Ranked variants of a minibinder against the molybdopterin synthase sulfur carrier subunit

The target was the molybdopterin synthase sulfur carrier subunit of Anopheles gambiae.

Target sequence: MSNTDSVRVKLLFFAKSRELAGVSGTDDFLVPHAEIKCSELLDLICNRYNLSIIRNNVILAHNEQYCADLSETIRIRNGDELAVIPPISGG

Starting binder sequence: QPPGSTKLAVIVLKDGKTAALSYFILYENGTVEPPGDSEEFDKYITKYSRKDLAEIMDKVAKANPDKSPEELAKLMQDELEKYGLSVLVFYQ

The predicted pose of the binder on its target:
């Protein structure tokens, strides 16, 4: 209902993430809270863009910084870029 | 992002795990531009600069004008590995 804390961001999808999402990205993805846990953010994106099958293997990046710990909370601003980068080889 | 361009995500691995990433820009004419400032990424590409990496990927793209972005990303990844870098390259 209220969107007073929401922000608009760009999404970038690479390779397999792009194939599954069906688009290379979007310029207008609404994030419901400017301070949000990385895991919650990744869930929102994956549920919206048909990425659930790779959800546990992708990297989420915020302005070219990957989220190493999905339990962390990050602050997102309007116009920021979020990327879902496809599964990487196991380490 | 300029019209007619695609981002390349270059991910540096350390011990098989993601250590850093940056976005390079690939233009339709095969030109590859480095990203802006990224001190974190620079730590992991060792004796090379982001400009060096862009030049390497630029040469790959220009030598392969008929390849898809997916094919180019794999070729660029393979070429960078010849320089001793442990990287993955993904297209947008």
């Amino acid at each position: 209902m209220s969107n007073t804390d929401s922000v608009r961001v760009k999404l970038l999808f690479f390779a397999k993430s792009r194939e599954l999402a069906g688009v290379s990205g979007t310029d207008d993805f609404l994030v419901p809270h400017a301070e949000i846990k990385c895991s919650e953010l990744l869930d929102l994106i994956c549920n919206r863009y048909n990425l659930s099958i790779i959800r546990n293997n992708v990297i989420l990046a915020h302005n070219e910084q990957y989220c190493a710990d999905l339990s962390e909370t990050i602050r997102i601003r309007n116009g920021d870029e979020l990327a879902v980068i496809p599964p990487i080889s196991g380490g | 992002q300029p019209p007619g361009s695609t981002k390349l995500a270059v991910i540096v691995l350390k011990d098989g795990k993601t250590a850093a990433l940056s976005y390079f820009i690939l233009y339709e004419n095969g030109t590859v531009e480095p990203p802006g400032d990224s001190e974190e990424f620079d730590k992991y590409i060792t004796k090379y600069s982001r400009k060096d990496l862009a030049e390497i990927m630029d040469k790959v793209a220009k030598a392969n004008p008929d390849k898809s972005p997916e094919e180019l990303a794999k070729l660029m990844q393979d070429e960078l590995e010849k320089y001793g870098l442990s990287v993955l390259v993904f297209y947008q």

All structures and binding changes reported here were predicted by computation, not observed in experiments.

In round 1, E70D and L88E together were predicted to enhance affinity over the starting design. In helix 3, D70 remained near the like-charged target E19 but gained a salt bridge with target R18, which also formed a hydrogen bond to the backbone of binder Y91. In strand 4, E88 kept the leucine's contact with target I88 and added hydrogen bonds to the backbone and side chain of target S89. Either replacement could have accounted for the gain, and both were carried forward.

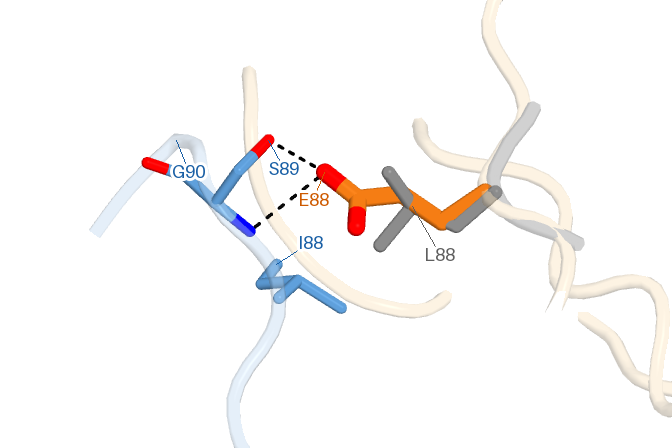
Binder L88E beside target I88, S89 and G90, with the old side chain in gray, the new one in orange and target residues in blue. The close-ups each come from a single predicted structure, whose polar contacts are dashed; only those that persist from model to model count as bonds in the text.

In round 2, Y23I left predicted binding on par with the best design so far and was not kept. The strand 2 tyrosine had rested against target L12, F14 and E64. Isoleucine gave up L12 but formed a backbone hydrogen bond to E64, and gains and losses elsewhere may have balanced.

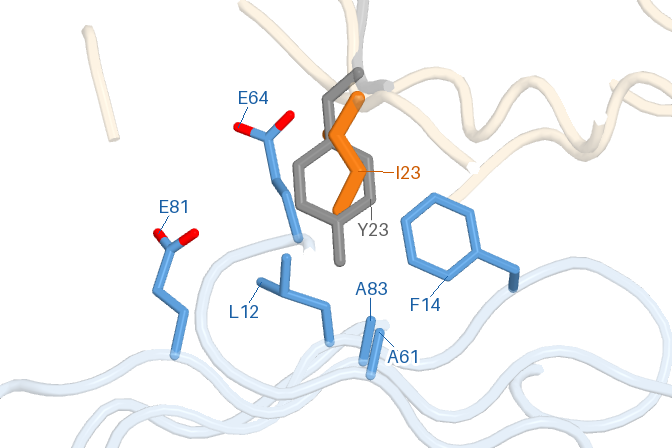
Binder Y23I with target L12, F14 and E64.

The computed outcome of L21V in round 3 was flat for binding, and leucine stayed. Both side chains reached target E64 and Y66 from strand 2, suggesting that the shorter hydrophobic group was sufficient there.

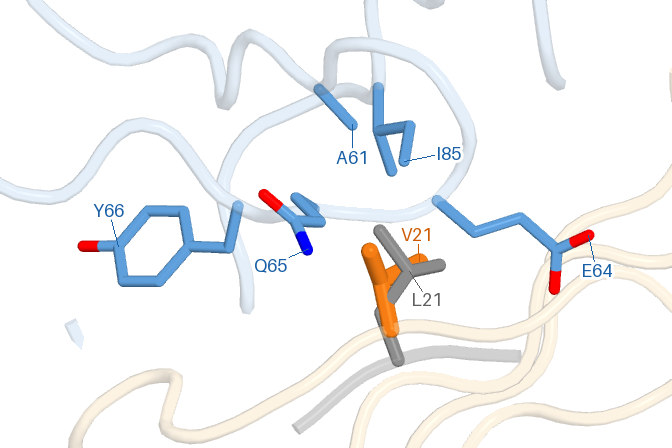
Binder L21V with target A61, E64 and Y66.

In round 4, the sequence containing T18S, Y23F and Y91L was modelled to bind more loosely and was set aside. In strand 2, S18 lost the threonine's contact with target I59 and its backbone hydrogen bond to target Y66, while F23 kept the tyrosine's partners and added target A83. L91 preserved the backbone bonds of strand 4, but binder I11 shifted from target I85 to Y66. The loss could not be assigned to any one replacement.

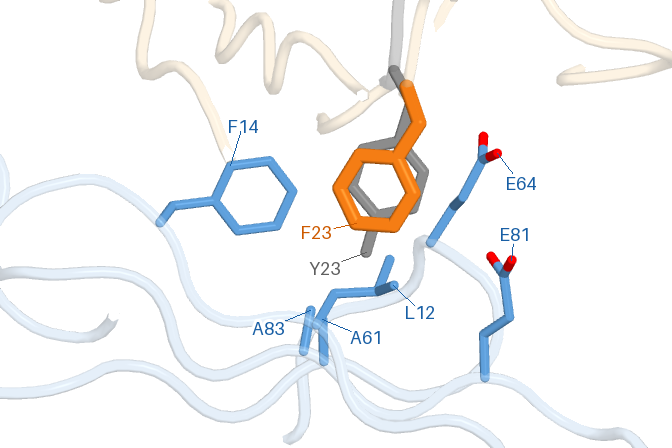
Binder Y23F with target L12, F14, E64 and A83.

In round 5, Q92R was predicted to reduce affinity sharply, so glutamine was retained. At the binder's C terminus, arginine kept the glutamine's interactions with target F14, R18 and S24 and also reached L12. Elsewhere, binder T18 lost its bond to target Y66, and binder F90 lost contact with target I88. These changes did not readily explain so large a drop, although added positive charge near target R18 may have contributed.

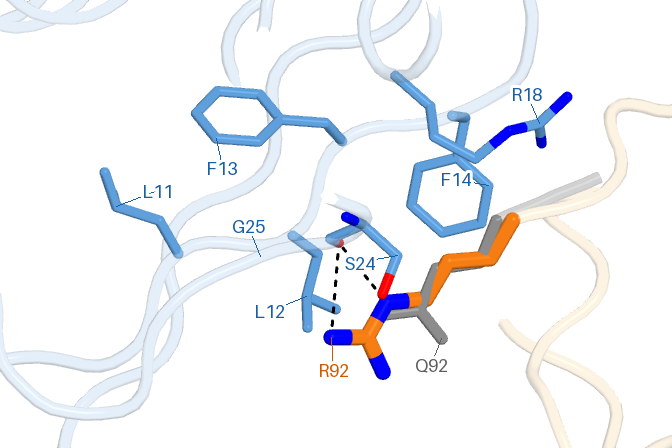
Binder Q92R with target L12, F14, R18 and S24.

In round 6, Y91A made the binder superior in predicted binding and was carried forward. Alanine, like tyrosine, bonded to target A15 and R18 through its backbone, so the ring appeared dispensable at this strand 4 position. Binder L21 gained contact with target A61, but the contacts offered no clear reason for the improvement. Binder T18 and F90 lost the same interactions as in round 5, making those losses an unlikely sole cause of that earlier drop.

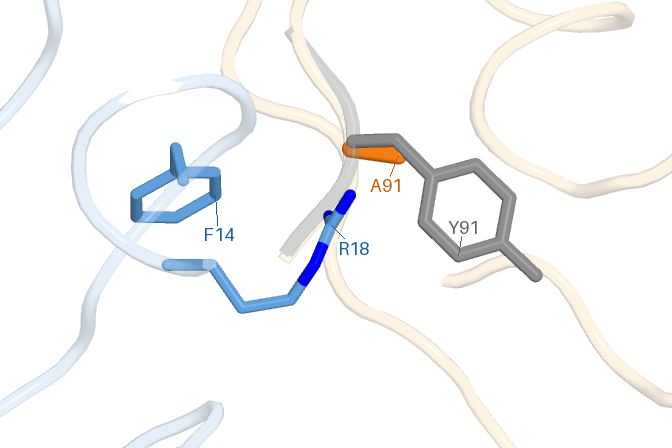
Binder Y91A with target F14 and R18.

For T18P and L21V in round 7, the computed effect on binding was neutral, and the pair was not adopted. Proline kept the threonine's contacts with target I59 and Y66 and added I88, whereas valine lost the leucine's contacts with target A61 and I85. Binder S22 also lost its hydrogen bond to target E64. The changes along strand 2 may have cancelled.

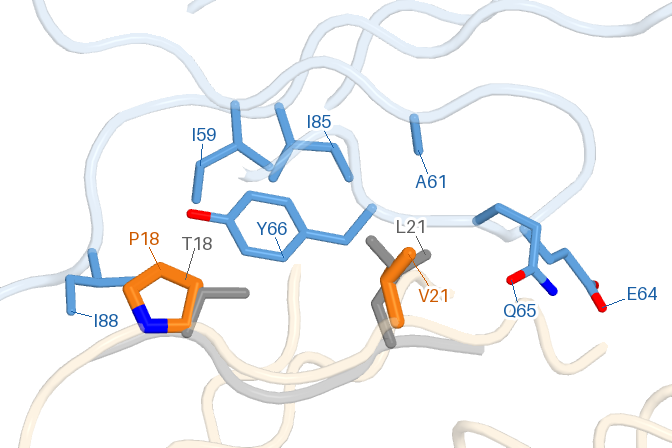
Binder T18P and L21V with target I59, A61, Y66, I85 and I88.

In round 8, the sequence containing T18P, L21V and Y23I was predicted to bind slightly more tightly and became the best design so far. P18 again reached target I88, but this time V21 held target A61, Y66 and I85 while releasing E64. I23 traded the tyrosine's contacts with target L12 and F14 for a backbone hydrogen bond to E64. Only Y23I distinguished this design from round 7, yet it had been neutral in round 2, so its small benefit seemed to depend on the surrounding sequence.

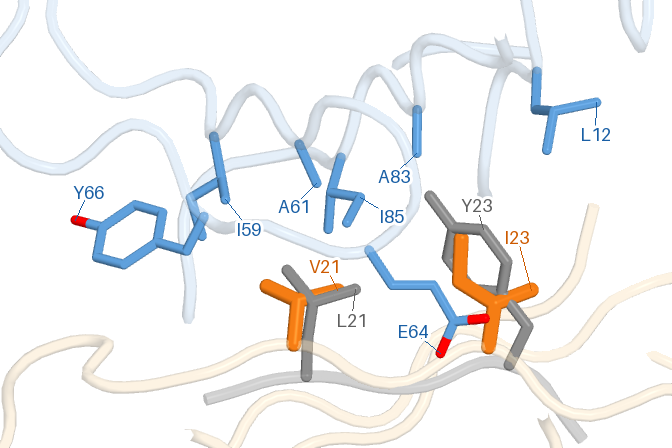
Binder L21V and Y23I with target L12, A61, E64, Y66 and I85.

In round 9, A91L was expected to reduce affinity slightly, and alanine stayed. The backbone bonds to target A15 and R18 persisted, and the larger side chain found no new partner. Binder I23 gained target F14 while binder V21 lost target I85, leaving the small decline without a clear cause.

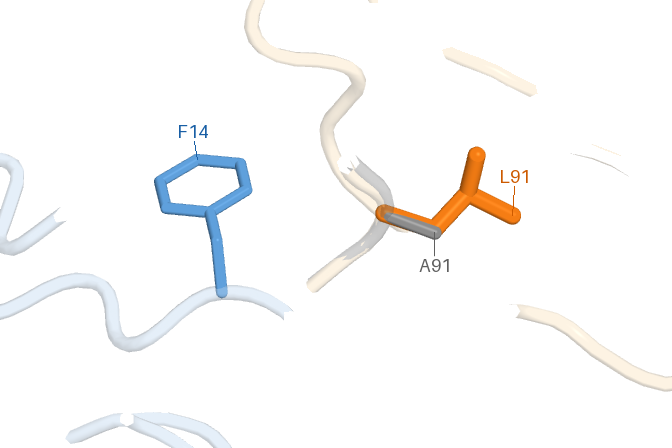
Binder A91L with target F14.

In round 10, E88R left the binder level with the best design so far in modelled binding and was not kept. Arginine stayed against target I88 and exchanged the hydrogen bonds to target S89 for one to the backbone of target G91. Tolerance of this reversal suggested that the target's C-terminal tail did not require a negative partner.

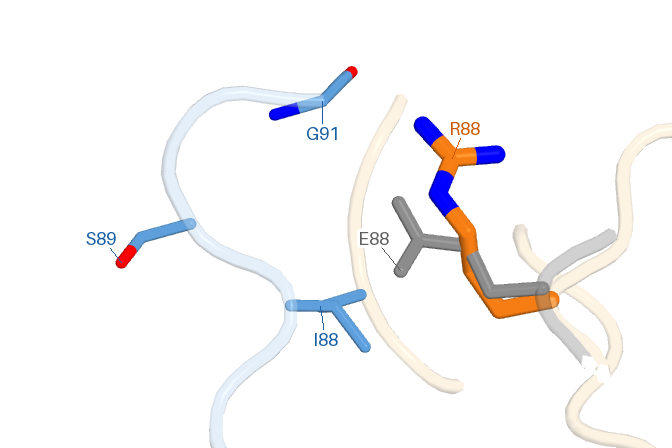
Binder E88R with target I88, S89 and G91.

The computed outcome of D70W in round 11 was negative for binding, and it was rejected. Tryptophan lay against target A15 and E19 but could not reproduce the aspartate's salt bridge with target R18. Binder A91 also lost its backbone bond to that arginine, and binder F90 lost contact with target F14. The added bulk apparently did not compensate for the missing charge pair.

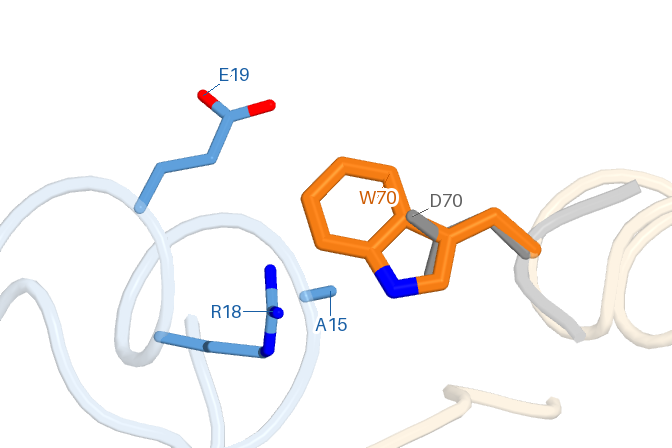
Binder D70W with target A15, R18 and E19.

In round 12, the sequence containing I11A, P18L and A91L bound more loosely in the prediction and was dropped. Shortening I11 in strand 1 removed its contact with target I85, while L18 and L91 kept their predecessors' interactions. Binder L13 separated from target I88, and binder V21 from target A61 and Y66. Thinner hydrophobic packing was a plausible cause, although A91L alone had already carried a slight cost.

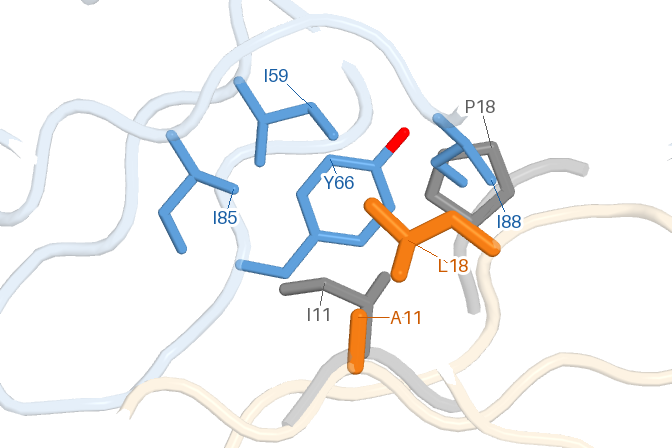
Binder I11A and P18L with target I59, Y66, I85 and I88.

In round 13, S22K and F90I were predicted to reduce affinity greatly, and neither was kept. In strand 2, lysine replaced the serine's hydrogen bond to target E64 with a salt bridge. In strand 4, isoleucine retained target F14, A15 and P86 but lost the phenylalanine's reach to I85, and nearby hydrophobic contacts rearranged. The aromatic ring may have filled this nonpolar patch better, but neither replacement was tested alone.

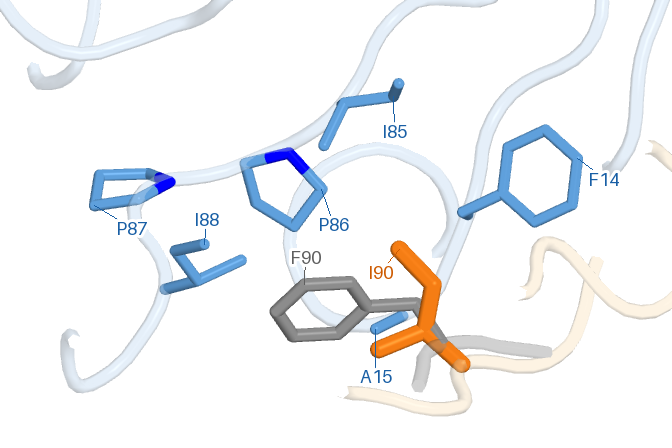
Binder F90I with target F14, A15, I85 and P86.

In round 14, V21I and E39S gave predicted binding comparable to the best design so far, which was unchanged. Isoleucine met target A61, Y66 and I85 just as valine had, consistent with their similar branched shapes. In helix 1, E39 had no stable target partner, and serine only grazed target Q65.

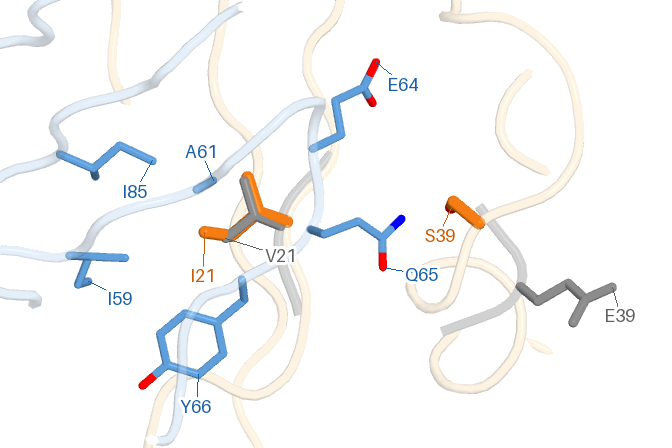
Binder V21I and E39S with target A61, Q65, Y66 and I85.

For S22R and A91I in round 15, computed binding was essentially flat, and the pair was set aside. R22 formed a salt bridge with target E64 in place of the serine's hydrogen bond, and I91 maintained the backbone bonds to target A15 and R18. Binder V21 lost target A61 and I85, which may have offset any benefit from the charge pair.

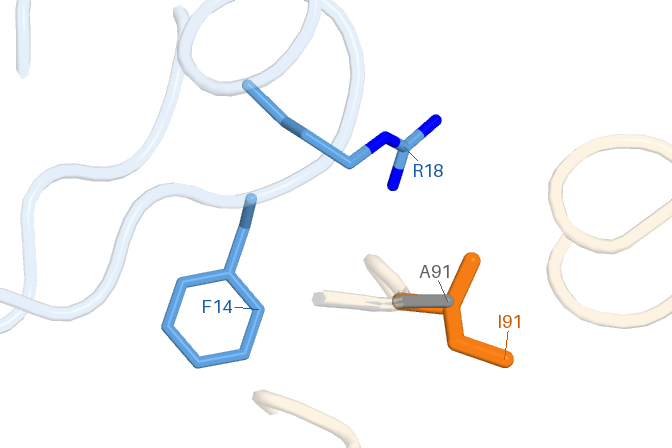
Binder A91I with target F14 and R18.

In round 16, the sequence containing A19M was modelled to bind about as tightly as before and was not adopted. Alanine and methionine alike only brushed target Y66, so this strand 2 position seemed to make little use of a longer side chain.

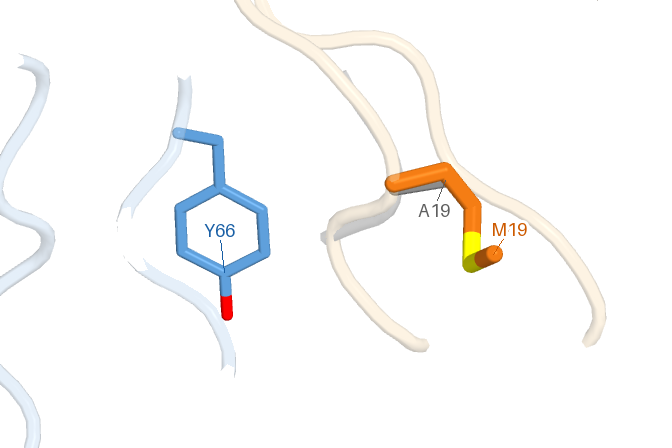
Binder A19M with target Y66.

In round 17, P35Y was predicted to enhance affinity slightly and was carried forward. The loop proline had made only marginal contact with target E64, whereas tyrosine lay against target E81 and hydrogen bonded to it. The backbones of binder G36 and D37 now bonded to target E64, and binder S38 bonded to that residue's backbone. Binder K7 lost its salt bridge with target E81, perhaps limiting the benefit of the newly engaged loop.

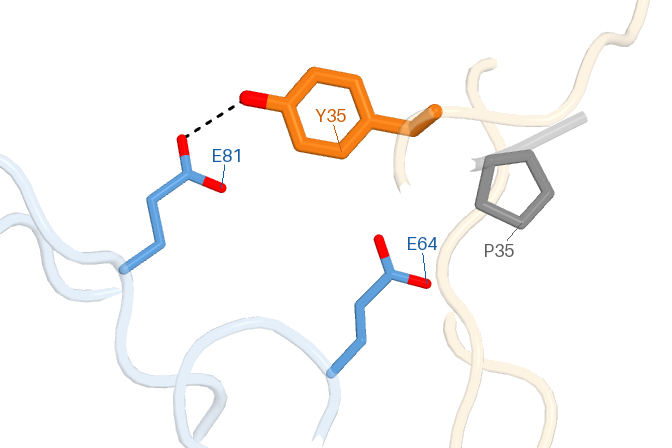
Binder P35Y with target E64 and E81.

In round 18, A19G, D37K and E88K left expected binding on par with the best design so far and were not kept. G19 remained at the fringe of target Y66, and K37 preserved the loop's bond to target E64, which ran through the binder's backbone. K88 stayed against target I88 but lost the hydrogen bonds to target S89. The restored salt bridge between binder K7 and target E81 may have compensated.

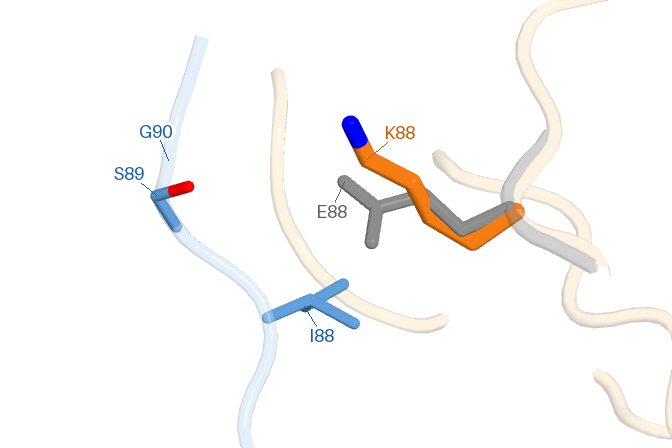
Binder E88K with target I88, S89 and G90.

The computed outcome of D70Q in round 19 was unfavorable for binding, and aspartate was retained. Neutral glutamine lost the salt bridge and scarcely reached target R18, and the backbone bond from binder A91 to that arginine disappeared, as it had with tryptophan. Aspartate therefore appeared to hold the arginine in place, a benefit that seemed to outweigh its proximity to the negative target E19.

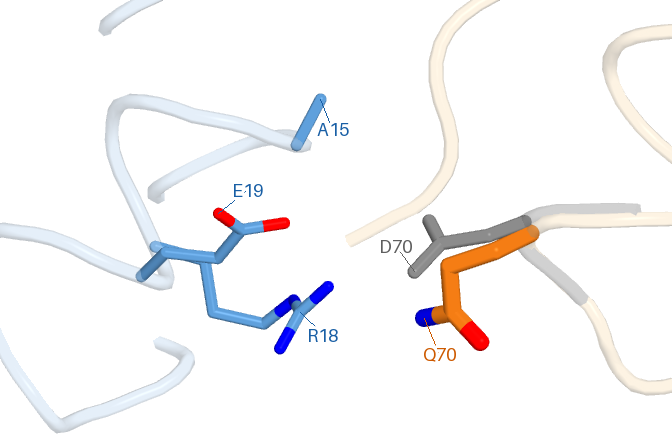
Binder D70Q with target A15, R18 and E19.

The best design overall came from round 17 and carried T18P, L21V, Y23I, P35Y, E70D, L88E and Y91A. It ranked far above the start in predicted binding, and its interface was modelled with confidence.

Final binder sequence: QPPGSTKLAVIVLKDGKPAAVSIFILYENGTVEPYGDSEEFDKYITKYSRKDLAEIMDKVAKANPDKSPDELAKLMQDELEKYGLSVEVFAQ

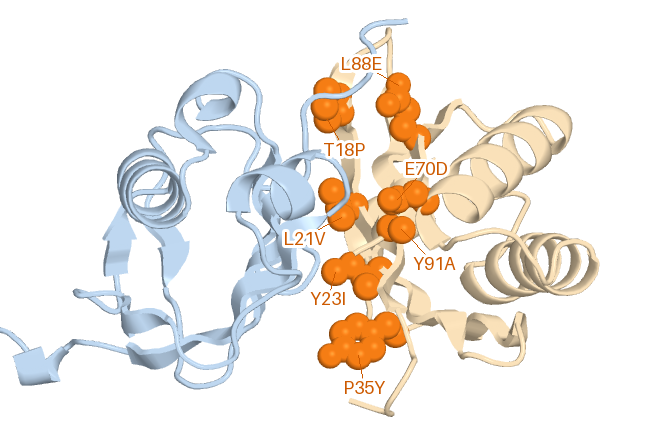
The whole final complex, with the target in pale blue, the binder in pale orange and the side chains that differ from the start as orange spheres.

Overall, the predictions favored a binder that covered the target's nonpolar surface with hydrophobic strand residues. Binder F90 covered target F14, A15, I85 and P86, supported by binder A9 and I11 on target I85 and binder L13 on target I88. Binder P18 and a branched aliphatic residue at position 21 extended this coverage to target I59, A61 and Y66, and did best alongside binder I23.

Among polar interactions, the clearest preference was for aspartate at binder position 70, paired with target R18. Glutamine was strongly preferred to arginine at binder position 92, and alanine sufficed at 91, where the backbone made the bonds. Tyrosine at binder position 35 added a small benefit beside target E81, while binder S22, I23 and the loop at 36 to 38 hydrogen bonded to target E64. Binder position 88 accepted long side chains of either charge, and position 19 was permissive. The changes to avoid in the binder were tryptophan or glutamine at 70, arginine at 92, and tyrosine or, more mildly, leucine at 91. On the less direct evidence of combined replacements, the predictions also disfavored shortening I11 or removing the ring of F90.